How does a small protein grip a mostly helical surface where oily and charged side chains lie close together? The site offers leucines, methionines and tryptophans, bordered by arginines and acidic residues. A binder must cover the oily patches without crowding them or stranding polar groups away from water.

The target is an HTH arsR-type domain-containing protein from Pseudomonadota: MQADPLDTTYRALGDPSRRAMLQHLAHSRSLTVSELAAPLPIALPTVLKHLGVLERAHLVCRKKTGRTVMVTLAPAAMAEAMAWLERTEKFWTSRLDRLAETIPTARSPVLSPPTKESS

The starting binder has 70 residues in three helices: SDKEELKKLVKELVKAVKNGADEDELKKIKEKMKKVMDKMEGFGDEYFNDFFDFFFNVVVVFVEFIKKNQ

Modelled complex:
Amino acid sequence: MQADPLDTTYRALGDPSRRAMLQHLAHSRSLTVSELAAPLPIALPTVLKHLGVLERAHLVCRKKTGRTVMVTLAPAAMAEAMAWLERTEKFWTSRLDRLAETIPTARSPVLSPPTKESS
Amino acid sequence: SDKEELKKLVKELVKAVKNGADEDELKKIKEKMKKVMDKMEGFGDEYFNDFFDFFFNVVVVFVEFIKKNQ
């Protein structure tokens, strides 16, 4: 299930390398794929996979100019960030309303950490 | 109550992010939330704390977007 924009955005930001890439782009506006990869402890093919994930979440865009691929924040990135914040606020406040009983052992693979070896 | 306090802090966090609060302000809110969570018996298990830290790292990324783009 990945049509949910919160789910897609949340998963896109689950990796510290992807978060670092976004922070770089927020600061530098536009970077080559090589420039994005340089400070990361991961191989270039892995950076390209991360870019695909970020593109699917509408957080970045890629543009080829000859043999150079430039990466920028997507035009919709701010709207996605704001939408994610609004949905996340609602998610957390709703879960807290239900917290008084017990800590849930059930899994929600999108928005919850992996469960321990329950059941 | 501790639940209502934590709900208030979640809303405070989201509002601070939307207003482009710097990372130090966001960390103060995080620490308040952790203190409330620690008082809530059974709430601060290791899985939820890991998820909360991950959530906060995402929030910090989005505040950078907002500050750069208004």

All structures and outcomes here are computed, and none has been checked by experiment. Each variant is built on the best design so far and compared with it.

## Variant 1: positions 58 and 65

Problem: In the binder's third helix, Val58 touches target Leu13 and Trp84, while Phe65 lies against target Leu22, Ala26, Leu73 and Ala77. What happens with alanine in place of Val58 and leucine in place of Phe65?

Solution: The pair is predicted to improve binding, and both edits are kept. Ala58 retains both partners, while Leu65 holds only target Leu73. Smaller side chains may let the helix settle more comfortably, though either edit could be responsible.

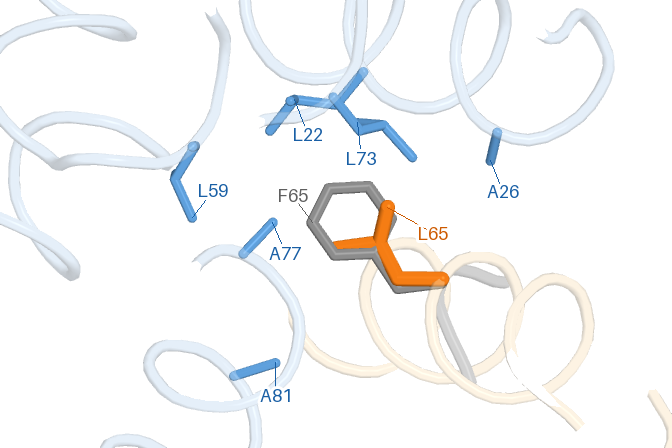
Leucine in place of binder Phe65 near target Leu22, Ala26, Leu73 and Ala77, with the old side chain gray, the new one orange and target residues blue. Here and below, any dashes link polar atoms that lie close in one sampled model; the description keeps to bonds found in a majority of the models.

## Variant 2: positions 7 and 55

Problem: Binder Lys7, in the first helix, touches target Thr93 and Leu96 and forms a salt bridge with Asp97. Phe55, in the third, meets target Trp84 and Thr88. How does arginine in place of Lys7 fare, with leucine in place of Phe55?

Solution: This is predicted to impair binding. Arg7 shifts to target Glu89, leaving binder Lys3 to pair with Asp97, and Leu55 only grazes target Thr88 and Trp92. Losing the ring against Trp84 is one plausible cost.

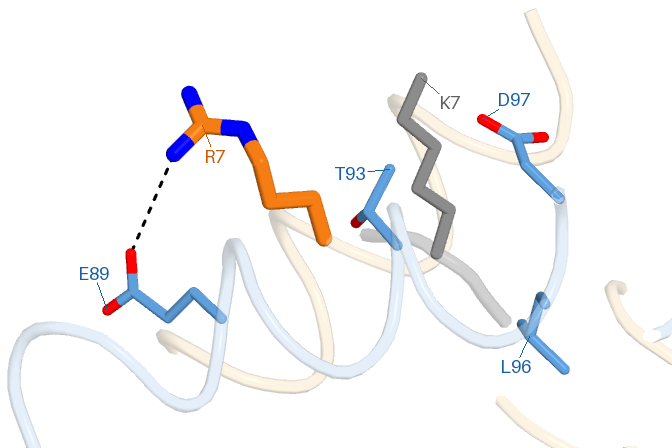
Arginine in place of binder Lys7, with target Glu89, Thr93, Leu96 and Asp97.

## Variant 3: positions 62 and 64

Problem: Binder Phe62 sits among target Thr9, Leu13, Ala81 and Trp84, while Glu64 skims target Gln23, Ala26 and His27. What follows from histidine in place of Phe62 and lysine in place of Glu64?

Solution: The edits are predicted to impair binding severely, and no reliable bound arrangement emerges. A polar ring probably suits this oily pocket poorly, but the charge reversal may also contribute.

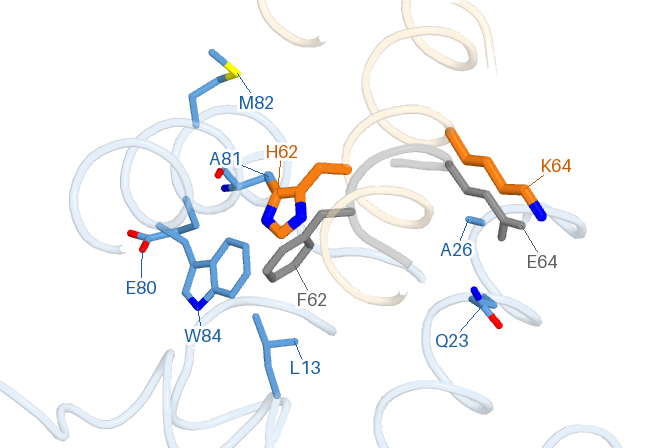
Histidine in place of binder Phe62 and lysine in place of Glu64, with target Leu13, Gln23, Ala26, Ala81 and Trp84.

## Variant 4: positions 6, 45 and 64

Problem: Binder Leu6 touches target Leu96, loop residue Asp45 has no lasting partner, and Glu64 brushes target Gln23, Ala26 and His27. What about phenylalanine in place of Leu6, glutamate in place of Asp45 and glutamine in place of Glu64?

Solution: Together they are predicted to impair binding greatly. The binder's placement becomes uncertain, so contacts cannot explain why. Both variants that remove the charge of Glu64 fare badly, which is suggestive at most.

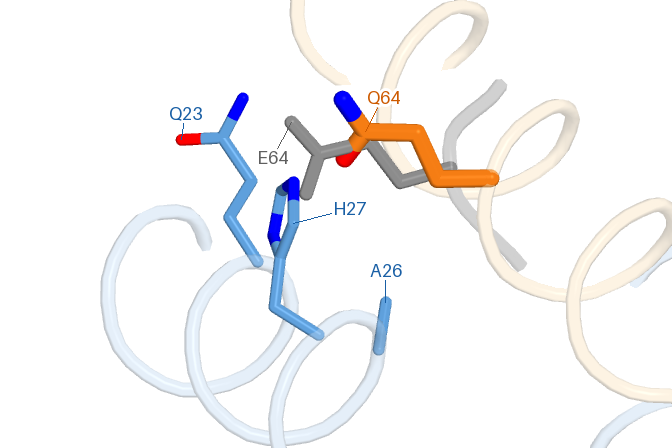
Glutamine in place of binder Glu64, with target Gln23, Ala26 and His27.

## Variant 5: positions 3, 14 and 62

Problem: Binder Lys3 touches target Leu96 and Ala100, Val14 meets target Leu85 and Glu89, and Phe62 fills the pocket by target Leu13 and Trp84. What comes of isoleucine in place of Lys3, threonine in place of Val14 and glycine in place of Phe62?

Solution: Again the edits are predicted to impair binding sharply, leaving no trustworthy model of the complex. Glycine is a natural suspect, since it would empty the pocket and loosen the helix.

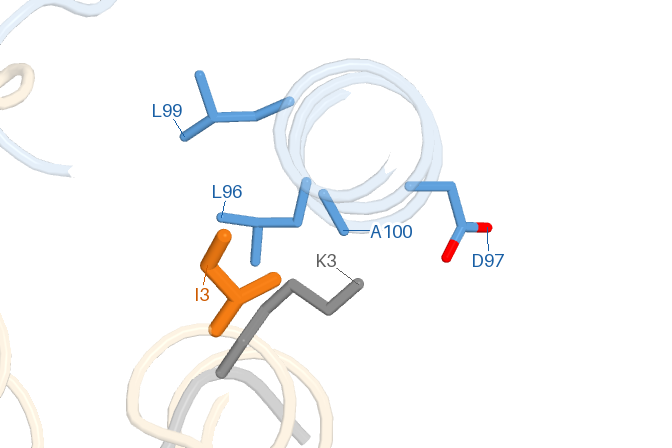
Isoleucine in place of binder Lys3, with target Leu96, Asp97, Leu99 and Ala100.

## Variant 6: positions 41, 59 and 65

Problem: Binder Glu41 lies in a loop without steady target contact, Val59 touches target Trp84, and Leu65 touches target Leu73. What do we expect from proline in place of Glu41, serine in place of Val59 and isoleucine in place of Leu65?

Solution: This trio is predicted to improve binding greatly and is carried forward. Ile65 reaches target Ala77 as well as Leu73, Ser59 just brushes target Trp84 and Leu85, and Pro41 stays clear. Binder Phe54 gains target Trp84, and Lys68 gains a hydrogen bond to the backbone of target Leu25. Snugger packing or a stiffer loop could account for the gain.

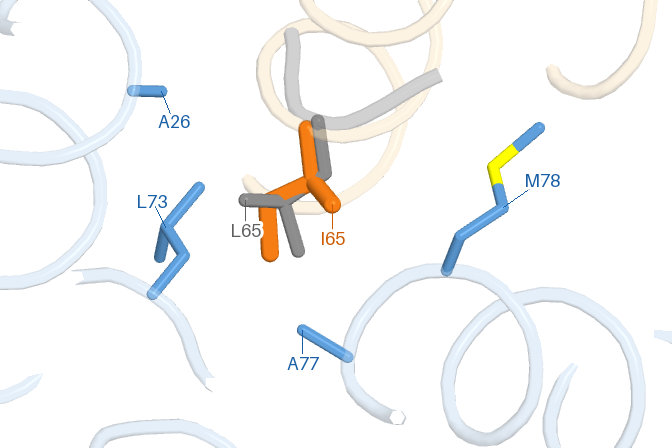
Isoleucine in place of binder Leu65, with target Ala26, Leu73, Ala77 and Met78.

## Variant 7: positions 48 and 57

Problem: In the third helix, binder Phe48 rests on target Arg95 and Asn57 on target Arg19. What is the effect of methionine in place of Phe48 and glutamate in place of Asn57?

Solution: The change is predicted to improve binding, so both edits stay. Met48 touches target Trp92 as well as Arg95, and binder Met37 also reaches Trp92. Flexible methionine may fit around that ring better. Glu57 offers a complementary charge to target Arg19, although no salt bridge appears.

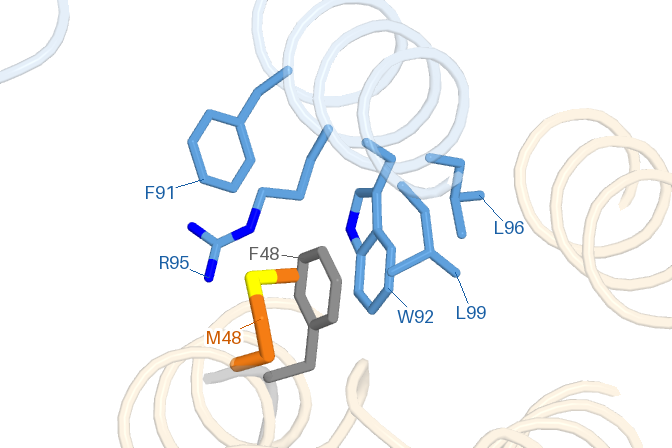
Methionine in place of binder Phe48, with target Phe91, Trp92, Arg95 and Leu96.

## Variant 8: positions 43, 61 and 68

Problem: Binder Phe43 covers target Trp92, Leu96 and Leu99 from a loop, and Val61 touches target Arg19, Leu22 and Gln23. Lys68 hydrogen-bonds to the backbone of target Leu25 and Ser28 and touches Ala26 and Leu73. How do alanine in place of Phe43, threonine in place of Val61 and alanine in place of Lys68 perform?

Solution: They are predicted to impair binding. Ala43 scarcely reaches target Leu99, and Ala68 keeps only target Ala26. Thr61 gains a hydrogen bond to target Gln23, apparently too little to offset the losses.

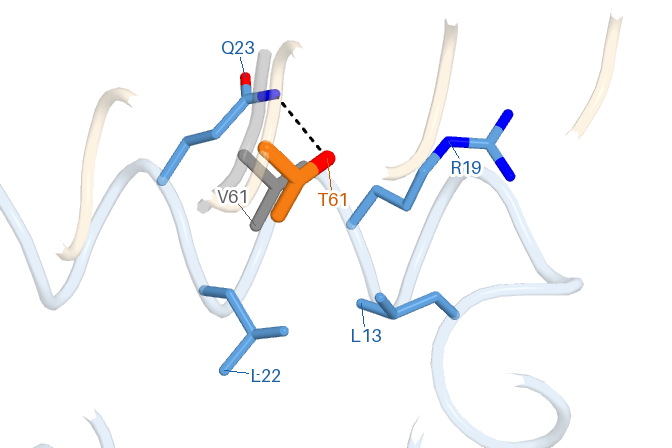
Threonine in place of binder Val61, with target Arg19, Leu22 and Gln23.

## Variant 9: positions 49 and 69

Problem: Binder Asn49, in the third helix, has no regular target partner, and Asn69, just beyond it, touches target Met78. What happens with leucine in place of Asn49 and glutamine in place of Asn69?

Solution: The pair is predicted to impair binding. Leu49 finds no partner and Gln69 still touches target Met78, so the contacts offer no explanation.

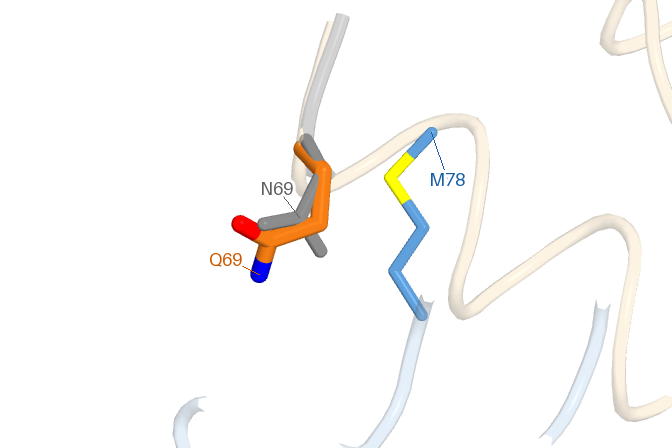
Glutamine in place of binder Asn69, with target Met78.

## Variant 10: positions 31, 61 and 62

Problem: Binder Glu31, in the second helix, makes no steady contact. Val61 meets target Arg19, Leu22 and Gln23, and Phe62 meets target Thr9, Leu13, Ala81 and Trp84. What about aspartate in place of Glu31, threonine in place of Val61 and leucine in place of Phe62?

Solution: Predicted binding is essentially unchanged, and the edits are not kept. Asp31 stays clear, Thr61 hydrogen-bonds to target Gln23, and Leu62 trades target Thr9 for Leu85. The pocket seems to accept a nonpolar side chain without a ring.

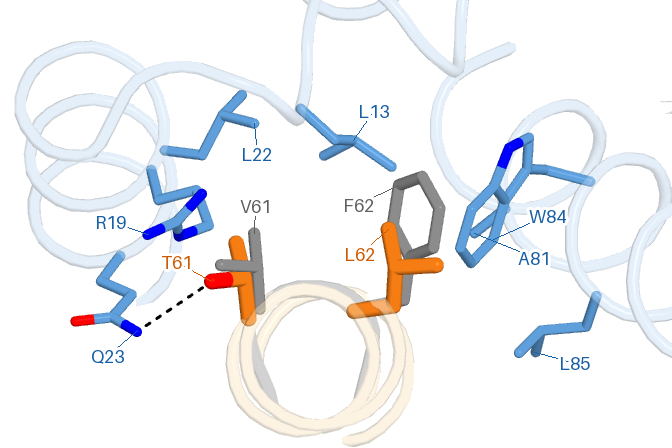
Leucine in place of binder Phe62 and threonine in place of Val61, with target Leu13, Gln23, Trp84 and Leu85.

## Variant 11: positions 40 and 65

Problem: Binder Met40, in a loop, grazes target Leu96 and Leu99, and Ile65 lies against target Leu73 and Ala77. What follows from arginine in place of Met40 and histidine in place of Ile65?

Solution: This variant is predicted to impair binding heavily. Arg40 has no stable partner, His65 swaps target Ala77 for Met78, and binder Met37 and Phe43 both lose target Trp92. Polar groups probably suit these oily surroundings poorly.

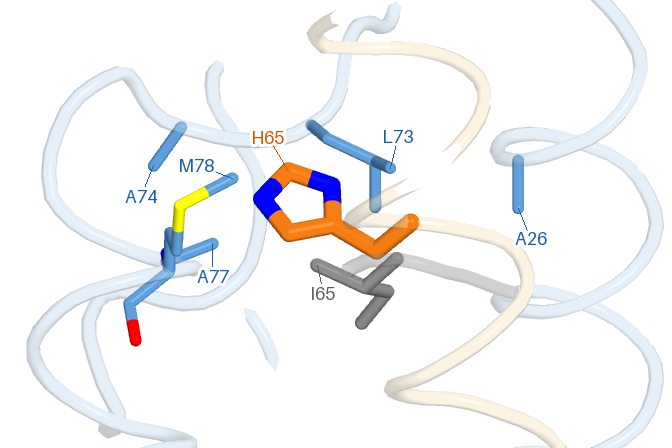
Histidine in place of binder Ile65, with target Leu73, Ala77 and Met78.

## Variant 12: positions 11 and 62

Problem: Binder Lys11, in the first helix, touches target Glu89, and Phe62 sits among target Thr9, Leu13, Ala81 and Trp84. How does arginine in place of Lys11 fare, with leucine in place of Phe62?

Solution: The combination is predicted to improve binding and becomes the best design so far. Arg11 forms a salt bridge with target Glu89, and Leu62 again exchanges target Thr9 for Leu85. The bridge is a plausible contributor, but the leucine has different companions here than in variant 10, so credit cannot be divided.

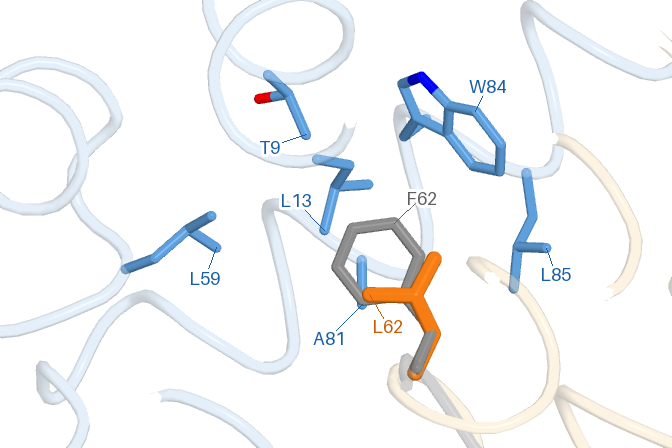
Leucine in place of binder Phe62, with target Thr9, Leu13, Ala81, Trp84 and Leu85.

## Variant 13: positions 61 and 68

Problem: Binder Val61 touches target Arg19 and Leu22, while Lys68 bonds to the backbone of target Leu25 and Ser28. What comes of threonine in place of Val61 and alanine in place of Lys68?

Solution: Even with binder Phe43 intact, these edits are predicted to impair binding. Thr61 bonds to target Gln23, but Ala68 loses both backbone bonds and target Leu73. The lysine may anchor this end of the helix.

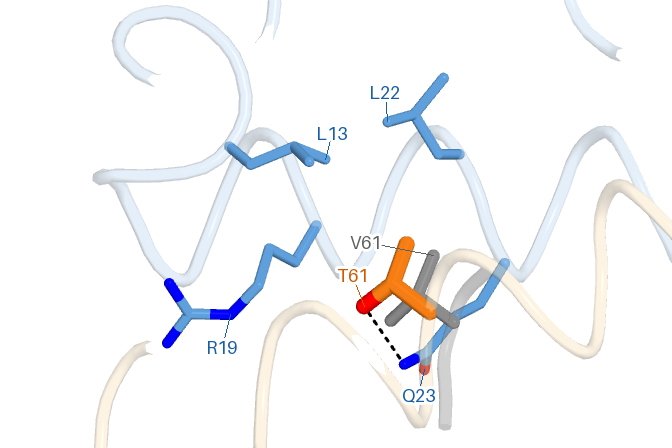
Threonine in place of binder Val61, with target Leu13, Arg19, Leu22 and Gln23.

## Variant 14: positions 18 and 69

Problem: Binder Lys18, in the first helix, touches target Met82 and Leu85 and forms a salt bridge with Glu86. Asn69 touches target Met78. What do we expect from tyrosine in place of Lys18 and methionine in place of Asn69?

Solution: They are predicted to impair binding markedly. Met69 spreads over target Leu73, Pro75, Ala77 and Met78, while Tyr18 hydrogen-bonds to the backbone of target Met82 but loses Leu85 and Glu86. The broken salt bridge may outweigh the added contacts.

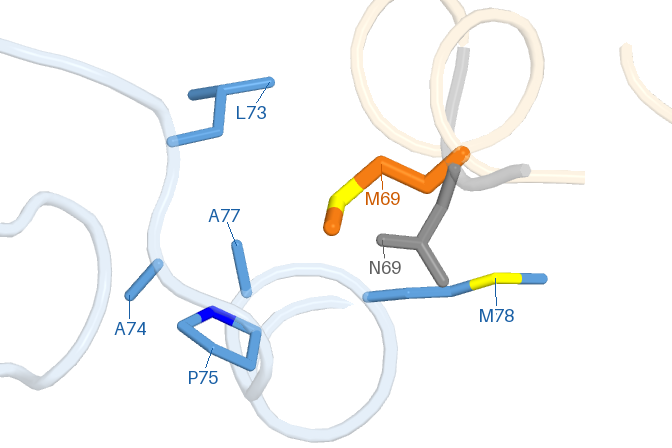
Methionine in place of binder Asn69, with target Leu73, Pro75, Ala77 and Met78.

## Variant 15: positions 42 and 55

Problem: Binder Gly42, in a loop, skims target Leu99, and Phe55 lies against target Trp84, Thr88 and Trp92. What happens with alanine in place of Gly42 and tyrosine in place of Phe55?

Solution: These small edits are predicted to impair binding greatly. Both keep their partners, though binder Val14 and Lys18 lose target Leu85. The contacts leave the cause unclear: the hydroxyl may be awkward to bury, or the loop may need glycine's flexibility.

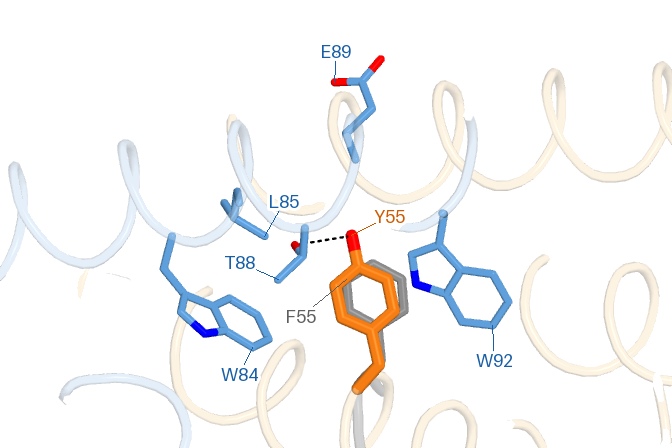
Tyrosine in place of binder Phe55, with target Trp84, Leu85, Thr88 and Trp92.

## Variant 16: positions 62 and 68

Problem: Binder Leu62 touches target Leu13, Ala81, Trp84 and Leu85, and Lys68 holds the backbone of target Leu25 and Ser28. What is the effect of phenylalanine in place of Leu62 and alanine in place of Lys68?

Solution: The pair is predicted to impair binding severely. Phe62 regains target Thr9 but loses Leu85, Ala68 keeps only target Ala26, and binder Phe54 loses target Trp84. The bulkier ring may compound the loss of the lysine's bonds.

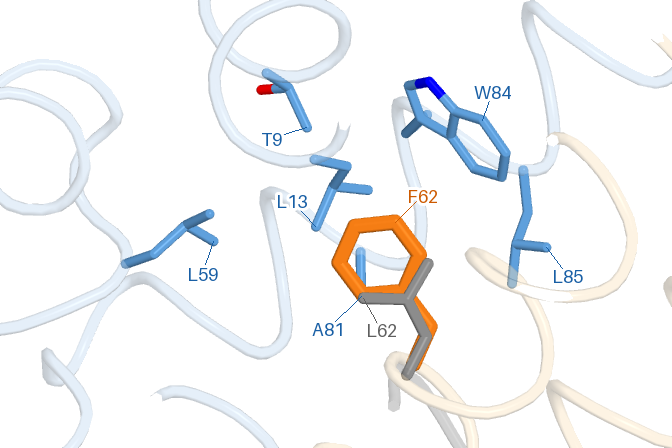
Phenylalanine in place of binder Leu62, with target Thr9, Leu13, Trp84 and Leu85.

## What this target wants

The best design overall is variant 12, which is predicted to improve binding greatly over the start: SDKEELKKLVRELVKAVKNGADEDELKKIKEKMKKVMDKMPGFGDEYMNDFFDFFFEASVVLVEIIKKNQ

It carries Arg11, Pro41, Met48, Glu57, Ala58, Ser59, Leu62 and Ile65.

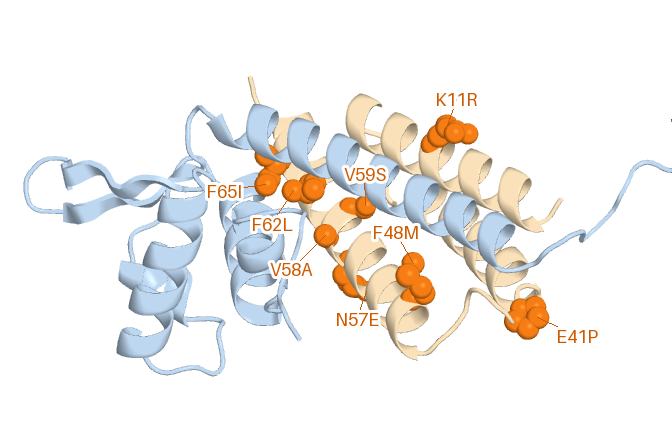
The final complex, with the target pale blue, the binder pale orange and side chains that differ from the start as orange spheres.

Since edits always come in groups, each preference is an inference. The predictions favor a nonpolar face on the binder's third helix: small Ala58 and medium-sized Leu62 against target Leu13 and Trp84, Ile65 against target Leu73 and Ala77, and Phe55 between target Trp84 and Trp92. Binder Phe43, Met48 and Phe51 cover Trp92 further.

Around this core, they favor positive side chains on the first helix, with binder Lys7, Arg11 and Lys18 paired to target Asp97, Glu89 and Glu86. Binder Glu57 lies by target Arg19, Glu64 bonds to target His27, and Lys68 holds the target backbone.

They disfavor variants with histidine at binder position 62 or 65, glycine at 62, leucine or tyrosine at 55, or alanine at 68, and those that trade an established salt bridge or backbone bond for new contacts elsewhere.